How does a binder get a grip on greasy side chains that sit among positive charges? This site on dihydrofolate reductase from Enterobacterales is made mostly of loops, with methionine, proline and valine mixed in among lysines and arginines. Our binder is a helical miniprotein of 89 residues. All structures and binding changes here come from a model's predictions of each interface, not from measurements.

The target sequence: MNISIIVAMSQNLVIGQKNSIPWNIPKDLSWFKKHTIKKSIIMGRKTWESIGRVLPMRQNIVLTRQKNIKNTNVLFVNSISKAIQSALYKNEIMIIGGSNLYNQMLTSANKLYITHIEKYILGDTYFPTYDHLPWKIIFKKKIIEHEKTKNSFYVTFKILKKIT

The starting binder: SEEEERERLDDELLKLWEELYELLKKARKTGDFEKYIPKIREVIKEMKEIVRKIGDAEEFPLWFEQEVSVVWGGDEKAKEKFLRILRGQ

Predicted starting complex, target first:
């Protein structure tokens, strides 16, 4: 079973601020799309509400304890084990957030798809520290991003594979 | 290369999914299915041509049903009416 996490985080491990993403980086959206299309994606309720729609060309699975979900073909499940069992595309199951799922699934993940935004960003939601696990970098690409204020910062895309 | 062409077609298909989503929302919001059905059919036809090229023909109905069910939410009666009109041609 191949479980992967995909996440964008700041230099100080921020992944969110007040239930939203505190940056807009088009190349990160392309990275996310490239590594999630045609896969089963698992997300928490707050992430589902923040996205606000079905992500197309993917099986959308939402982890929630809410029982009064309107009749939809989006799969709402109340446990992570049921979410994994329900995945149609088992070659690689993508955990797309939020922080509760990242914390629960970090030790089970075989790969991390990481976007590092090399800025310190104020936030209230963090990715767990992960350097205690045996990761090997199997892909790395660094780009320069430009802000409207003429400031620039690096964005690094990495894929980490767990050594076992 | 073959992989670059596949990525390009995937991106084109995703743009068509965005267009479809906006049309479905307008049809749901206004209730004027007859107004939007012709354009929705055109977009679906274009999407199906791409889906055949990249080998996702079996996946398309599943992804379509996800989209439609979320756009209509729990209004099954309006959803079924929309789908009957859409599919009746």
């Amino acid at each position: 079973m191949n479980i992967s996490i995909i996440v964008a985080m700041s230099q100080n491990l921020v992944i969110g601020q007040k239930n939203s993403i505190p940056w807009n980086i088009p190349k990160d959206l392309s990275w996310f799309k490239k590594h999630t299309i045609k896969k089963s994606i698992i997300m928490g309720r707050k992430t589902w509400e923040s996205i606000g729609r079905v992500l197309p060309m993917r099986q959308n699975i939402v982890l929630t304890r809410q029982k009064n979900i309107k009749n939809t073909n989006v799969l709402f499940v109340n446990s992570i084990s049921k979410a994994i069992q329900s995945a149609l595309y088992k070659n690689e199951i993508m955990i797309i957030g939020g922080s509760n799922l990242y914390n629960q699934m970090l030790t089970s993940a075989n790969k991390l798809y990481i976007t590092h935004i090399e800025k310190y960003i104020l936030g209230d939601t963090y990715f767990p520290t992960y350097d205690h696990l045996p990761w090997k970098i199997i892909f790395k690409k660094k780009i320069i991003e430009h802000e409207k204020t003429k400031n620039s910062f690096y964005v690094t895309f990495k894929i980490l594979k767990k050594i076992t | 290369s073959e992989e670059e062409e596949r990525e390009r077609l995937d991106d084109e298909l995703l743009k068509l999914w965005e267009e479809l989503y906006e049309l479905l929302k307008k049809a749901r919001k206004t209730g004027d299915f007859e107004k939007y059905i012709p354009k929705i059919r055109e977009v679906i036809k274009e999407m199906k041509e791409i889906v055949r090229k990249i080998g996702d023909a079996e996946e398309f109905p599943l992804w379509f049903e996800q989209e439609v069910s979320v756009v209509w939410g729990g209004d099954e009666k309006a959803k079924e009416k929309f789908l009957r009109i859409l599919r009746g041609q």

The binder's first helix lies against target residues Lys33, Ile37, Pro56 and Met57, while its third helix reaches from the target's Lys38 to the loop around Asn73. Each mutant is made from, and compared with, the best design so far, called the reference.

Q: Is the Trp63Gln mutant a stronger or weaker binder than the reference?

A: Much weaker, by prediction. In the binder's third helix, Trp63 rests against the target's Lys38 and Met57. Glutamine is smaller and polar, so it probably cannot replace that broad nonpolar surface, and the model finds no convincing placement for the mutant.

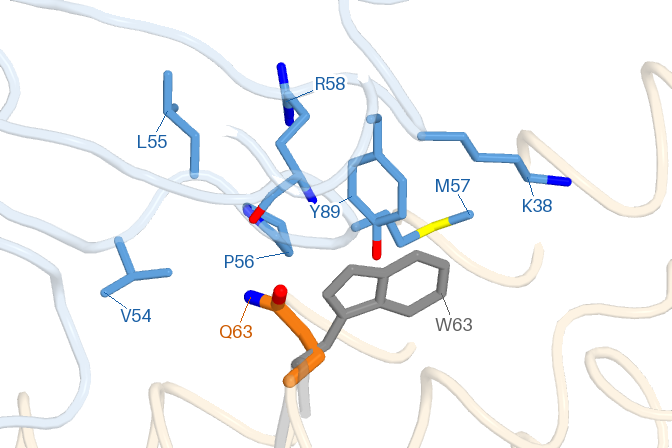
Trp63Gln overlaid on the reference pose, with the old side chain gray, the new one orange, and target residues including Lys38, Met57 and Tyr89 blue. These views use one predicted model apiece and draw its polar contacts as dashes; only those that persist from model to model count as bonds in the text.

Q: Would the binder bind better or worse after Asp10Arg and Glu18His together?

A: Far worse, the model says. These first-helix acids form salt bridges, Asp10 with target Lys38 and Glu18 with target Arg53. Arginine reverses one charge and histidine largely removes the other. No reliable complex emerges, and either mutation could be responsible.

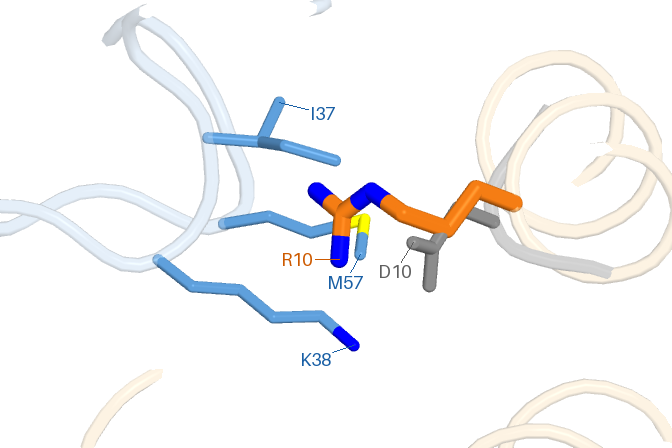
Asp10Arg overlaid on the reference pose beside target Ile37, Lys38 and Met57.

Q: If we make Gln66Tyr, do we lose affinity?

A: Yes, predicted affinity falls sharply. From the third helix, Gln66 touches target Val54 and Asn73 and hydrogen-bonds to the target backbone at Arg58 and Asn60. A bulky tyrosine ring probably cannot reproduce the amide's geometry, though the mutant's placement is too uncertain to tell.

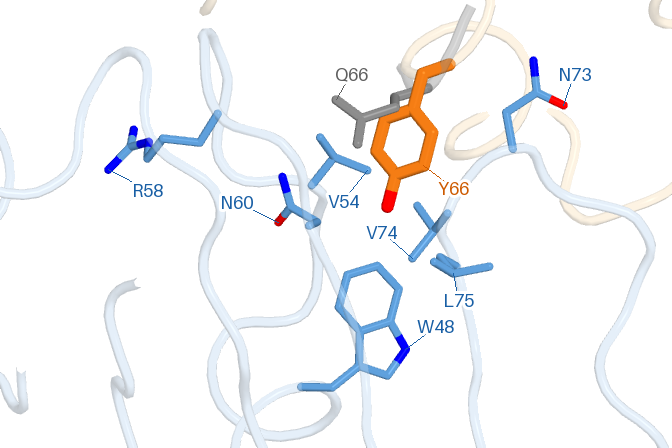
Gln66Tyr overlaid on the reference pose among target Val54, Arg58, Asn60 and Asn73.

Q: Is complex formation favored or disfavored by Asp10Leu?

A: Disfavored, in the model. Binder Asp10 leans on target Ile37 while pairing with Lys38; leucine meets target Lys34 instead, and the binder shifts. Its Trp63 picks up target Arg58 and Tyr89, but its Leu14 leaves Pro56 and Met57, and its Glu59 loses a hydrogen bond to Tyr89. The salt bridge may help hold the first helix in register.

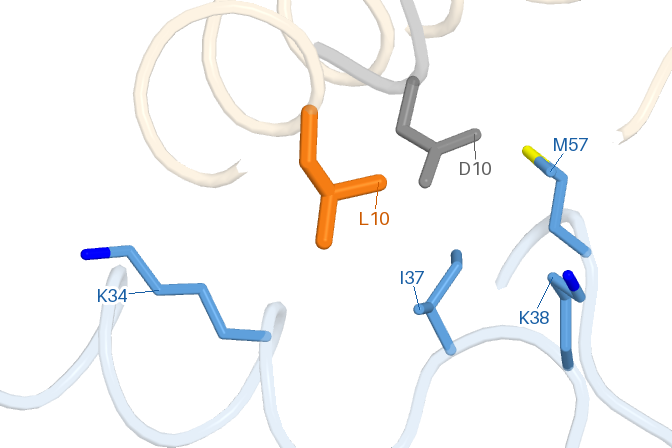
Asp10Leu with target Lys34, Ile37, Lys38 and Met57.

Q: Does Trp17Phe sacrifice binding strength?

A: No, predicted strength improves, and this becomes the reference. At this first-helix position, either ring sits against target Pro56 and Met57. Elsewhere, binder Arg6 no longer lies near the like charge of target Lys38, and binder Ser69 loses touch with target Thr72. The smaller ring may settle more comfortably, but the contacts offer no clear explanation.

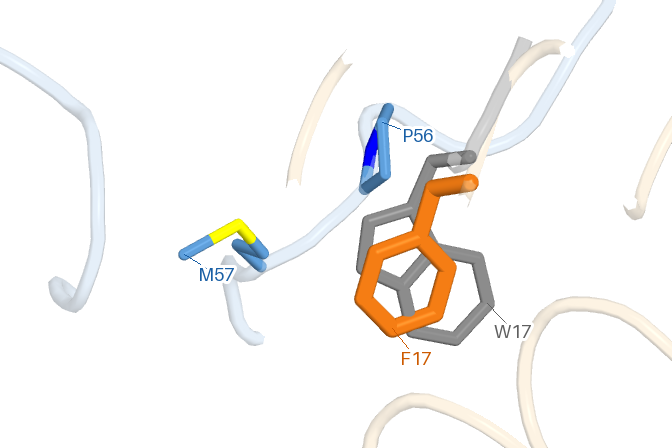
Trp17Phe with target Pro56 and Met57.

Q: Is the Leu14Gly mutant a poorer binder than the reference?

A: Yes, it is predicted to be far poorer. Leu14, in the first helix, nestles among target Lys33, Ile37, Pro56 and Met57. Glycine has no side chain to fill that space and also tends to loosen helices. Either effect could explain why the model cannot place this mutant with confidence.

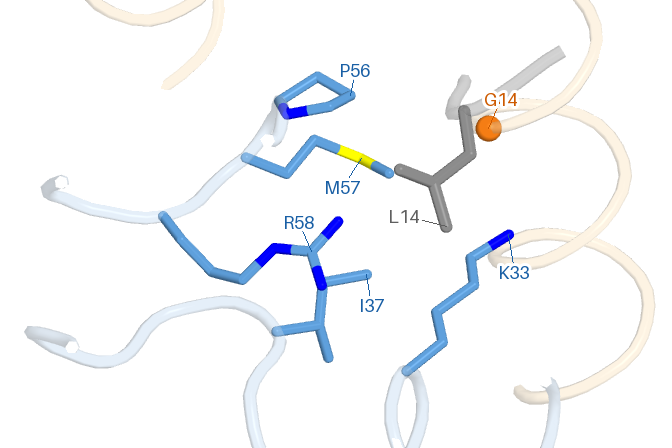
Leu14Gly with target Lys33, Ile37, Pro56 and Met57.

Q: Is the double mutant Trp63Tyr and Gln66Tyr stronger or weaker than the reference?

A: Its computed binding is much weaker, with no trustworthy pose. Tyrosine keeps an aromatic ring where Trp63 meets target Lys38 and Met57, but it also replaces the hydrogen-bonding amide of binder Gln66. Since Gln66Tyr is very costly alone, we cannot tell whether position 63 tolerates tyrosine.

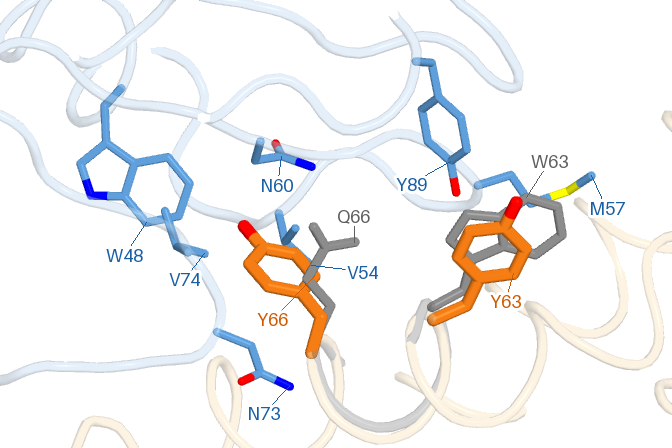
Trp63Tyr and Gln66Tyr overlaid on the reference pose near target Val54, Met57, Asn60 and Tyr89.

Q: Would binding be better or worse after Leu14Ser?

A: Worse, according to the model. Serine still touches target Lys33 but gives up Ile37, Pro56 and Met57. A new hydrogen bond from binder Gln66 to the backbone of target Leu55 does not make up the difference. Taken with glycine, this suggests that position 14 needs nonpolar bulk.

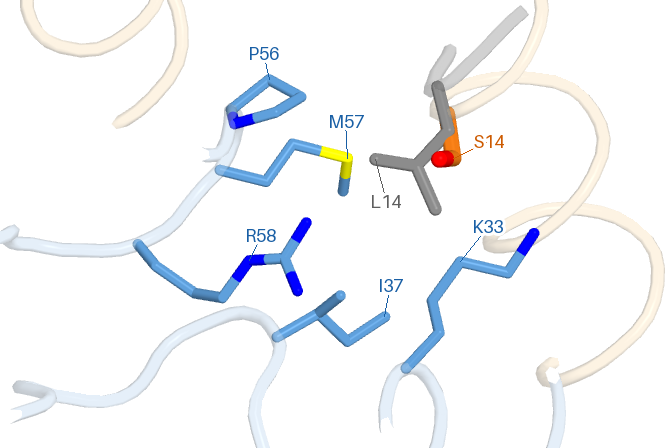
Leu14Ser with target Lys33, Ile37, Pro56 and Met57.

Q: If we make Gln66Ser, does affinity drop?

A: Yes, modelled affinity drops steeply. Serine only grazes target Val54 and Asn73, and the hydrogen bonds to Arg58 and Asn60 disappear. A hydroxyl can form such bonds, but this one is probably on too short a side chain to reach.

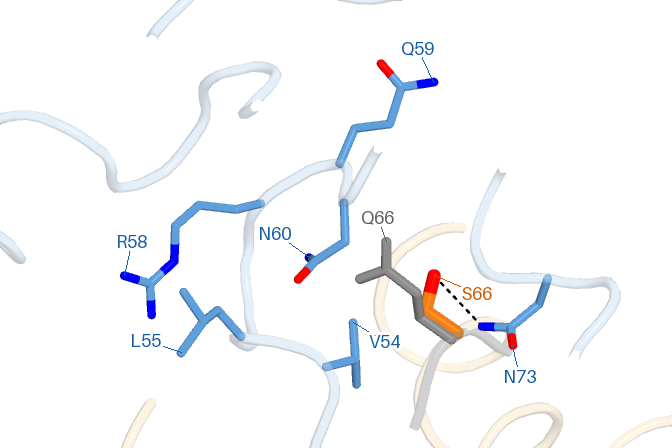
Gln66Ser with target Val54, Arg58, Asn60 and Asn73.

Q: Does Asp10Trp favor or disfavor complex formation?

A: It is predicted to disfavor it heavily. The small acid that touches target Ile37 and pairs with Lys38 becomes a large neutral ring system, and no dependable pose results. Lost charge pairing, perhaps compounded by crowding, is a plausible cause.

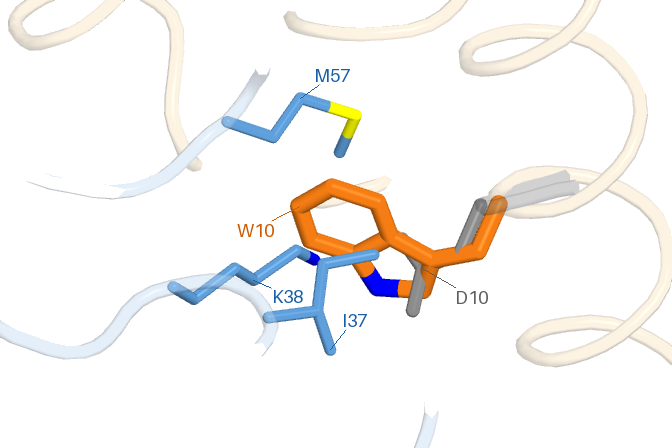
Asp10Trp overlaid on the reference pose beside target Ile37, Lys38 and Met57.

Q: Do Glu18Phe and Gln66Glu together sacrifice binding strength?

A: Yes, a great deal of predicted strength is lost. Phenylalanine cannot form the salt bridge to target Arg53. Glutamate resembles glutamine in shape, but when charged it cannot donate hydrogen bonds, which may matter near the target backbone at Arg58 and Asn60. The pose is uncertain, and the two effects cannot be separated.

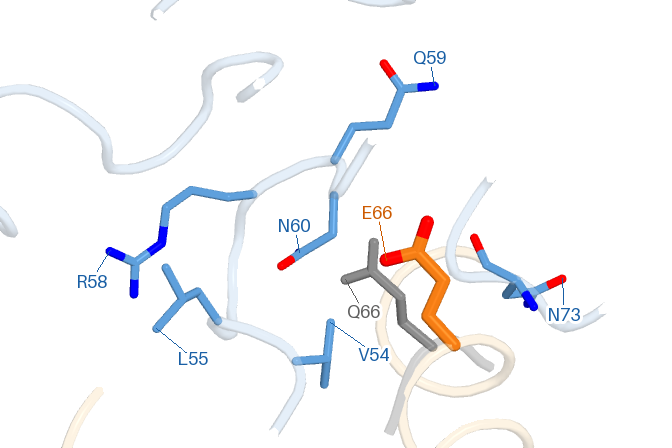
Gln66Glu overlaid on the reference pose among target Val54, Arg58, Asn60 and Asn73.

Q: Is the Gln66Ala mutant a poorer binder than the reference?

A: Yes, it is expected to be poorer. Alanine merely brushes target Val54, Asn73 and Val74, and its methyl group cannot hydrogen-bond to Arg58 or Asn60. Binder Glu67 gains contact with target Val54, apparently too little to compensate for the missing amide.

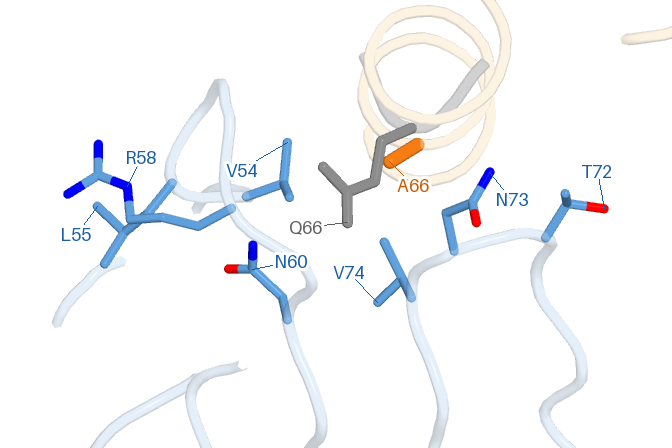
Gln66Ala with target Val54, Arg58, Asn60, Asn73 and Val74.

Q: Is the Glu65Met mutant a stronger or weaker binder than the reference?

A: Stronger, by prediction, so Met65 joins Phe17 in the reference. This third-helix position trades a backbone hydrogen bond with target Asn73 for packing against the same residue. Binder Gln66 also gains contact with target Val74, although binder Arg6 returns to the neighborhood of target Lys38. A flexible, uncharged side chain may fit this loop more snugly.

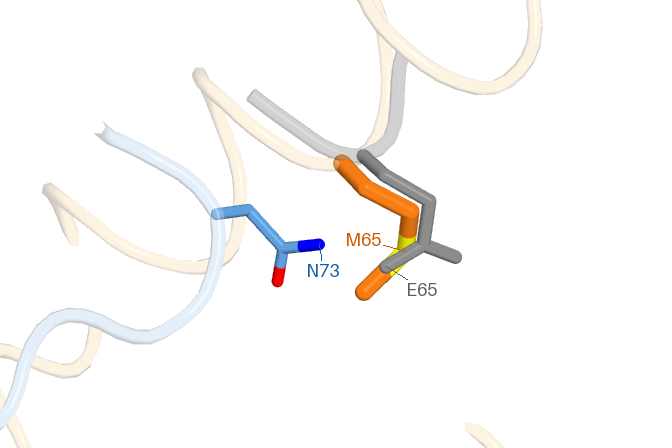
Glu65Met with target Asn73.

Q: With Met65 in place, would the binder bind better or worse after Gln66Ser?

A: Worse, the model indicates, though the drop is less severe than before. Glutamine here contacts target Val54 and Val74 and bonds to the backbone at Arg58 and Asn60, whereas serine only skims Val54, Asn73 and Val74. Reach again seems to matter.

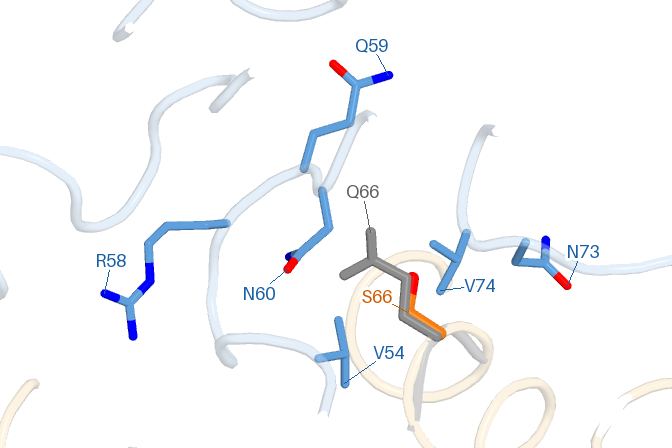
Gln66Ser with target Val54, Arg58, Asn60, Asn73 and Val74.

Q: If we make Asp11Glu, do we lose affinity?

A: Yes, computed affinity falls. Asp11 in the first helix forms a salt bridge with target Lys33, while glutamate finds no lasting partner. Binder Gln66 also swaps target Val74 for Asn73, and binder Val70 loses target Trp48. The charge is unchanged, so the extra methylene probably positions it less well.

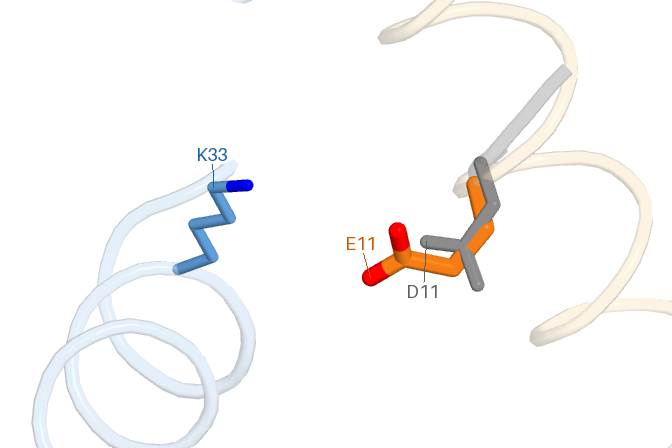
Asp11Glu with target Lys33.

Q: Is complex formation favored or disfavored by Glu18Asp together with Ile54Leu?

A: Favored, in the prediction, and both mutations enter the reference. The shorter acid at position 18 keeps the salt bridge to target Arg53. Position 54, in the binder's second helix, hardly reaches target Lys38 with either side chain. Binder Arg6 is no longer close to that lysine, which may ease repulsion, but the contacts do not show which mutation helps.

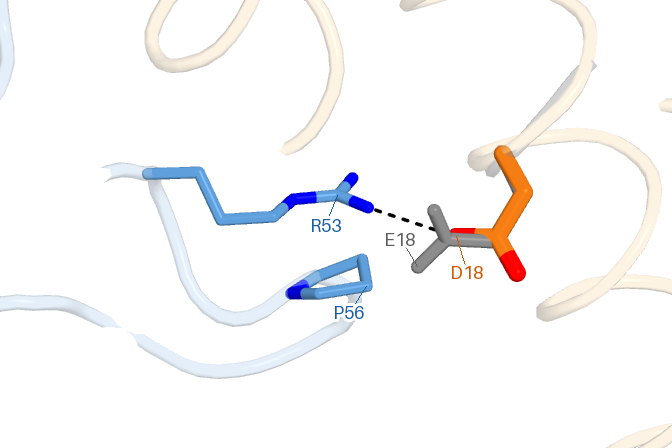
Glu18Asp with target Arg53 and Pro56.

Q: Do Asp10Ala and Leu54Phe together sacrifice binding strength?

A: Yes, predicted strength declines. Alanine loses the salt bridge to target Lys38 and keeps only a faint touch on Ile37 and Met57. Phenylalanine, like leucine, scarcely meets target Lys38. The other mutants at position 10 make the missing acid the likelier cause, though this pair does not isolate it.

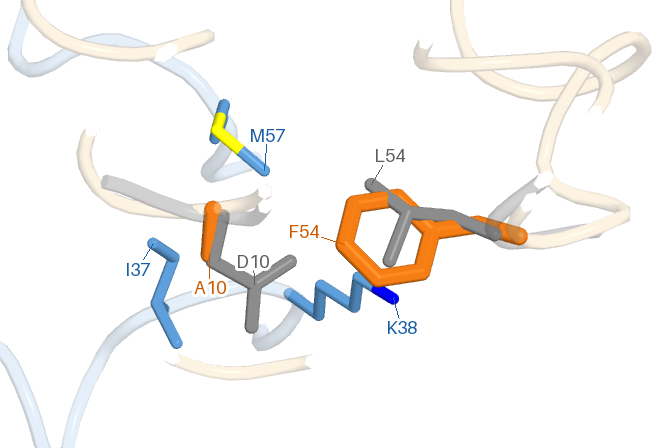
Asp10Ala and Leu54Phe with target Ile37, Lys38 and Met57.

The best design of the series carries Trp17Phe, Glu18Asp, Ile54Leu and Glu65Met. It is predicted to bind far better than the starting binder, and its interface is modelled with confidence.

Its sequence: SEEEERERLDDELLKLFDELYELLKKARKTGDFEKYIPKIREVIKEMKEIVRKLGDAEEFPLWFMQEVSVVWGGDEKAKEKFLRILRGQ

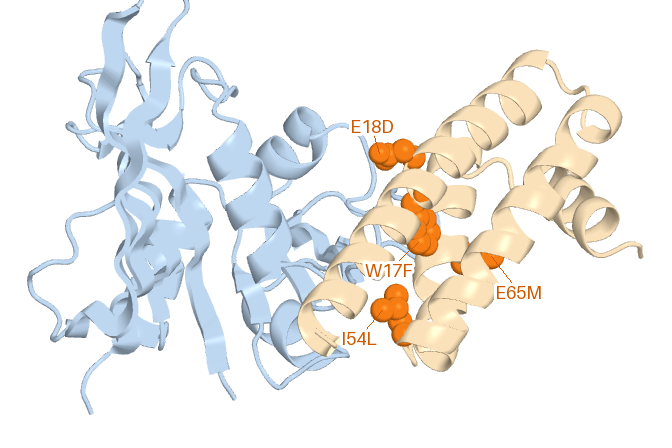
The whole final complex, with the target pale blue, the binder pale orange, and side chains that differ from the start as orange spheres.

For this target, the predictions favor a nonpolar center bordered by well-placed acids. Binder Leu14, Phe17 and Trp63 cover the patch around target Met57. Positions 14 and 63 appear to need hydrophobic bulk, while position 17 does better with phenylalanine than with the larger tryptophan. Around them, binder Asp10, Asp11 and Asp18 pair with target Lys38, Lys33 and Arg53, respectively. Aspartate outperforms every alternative tried at 10 and 11; at 18 either acid makes the bridge, and aspartate's apparent advantage comes only in company with Ile54Leu.

On the binder's third helix, the predictions favor glutamine at 66, whose amide reaches the target backbone at Arg58 and Asn60, and methionine over glutamate at 65, against target Asn73. They argue against putting a short side chain or a tyrosine at 66, making 14 or 63 smaller and less hydrophobic, removing the negative charge at 10, or lengthening the acid at 11.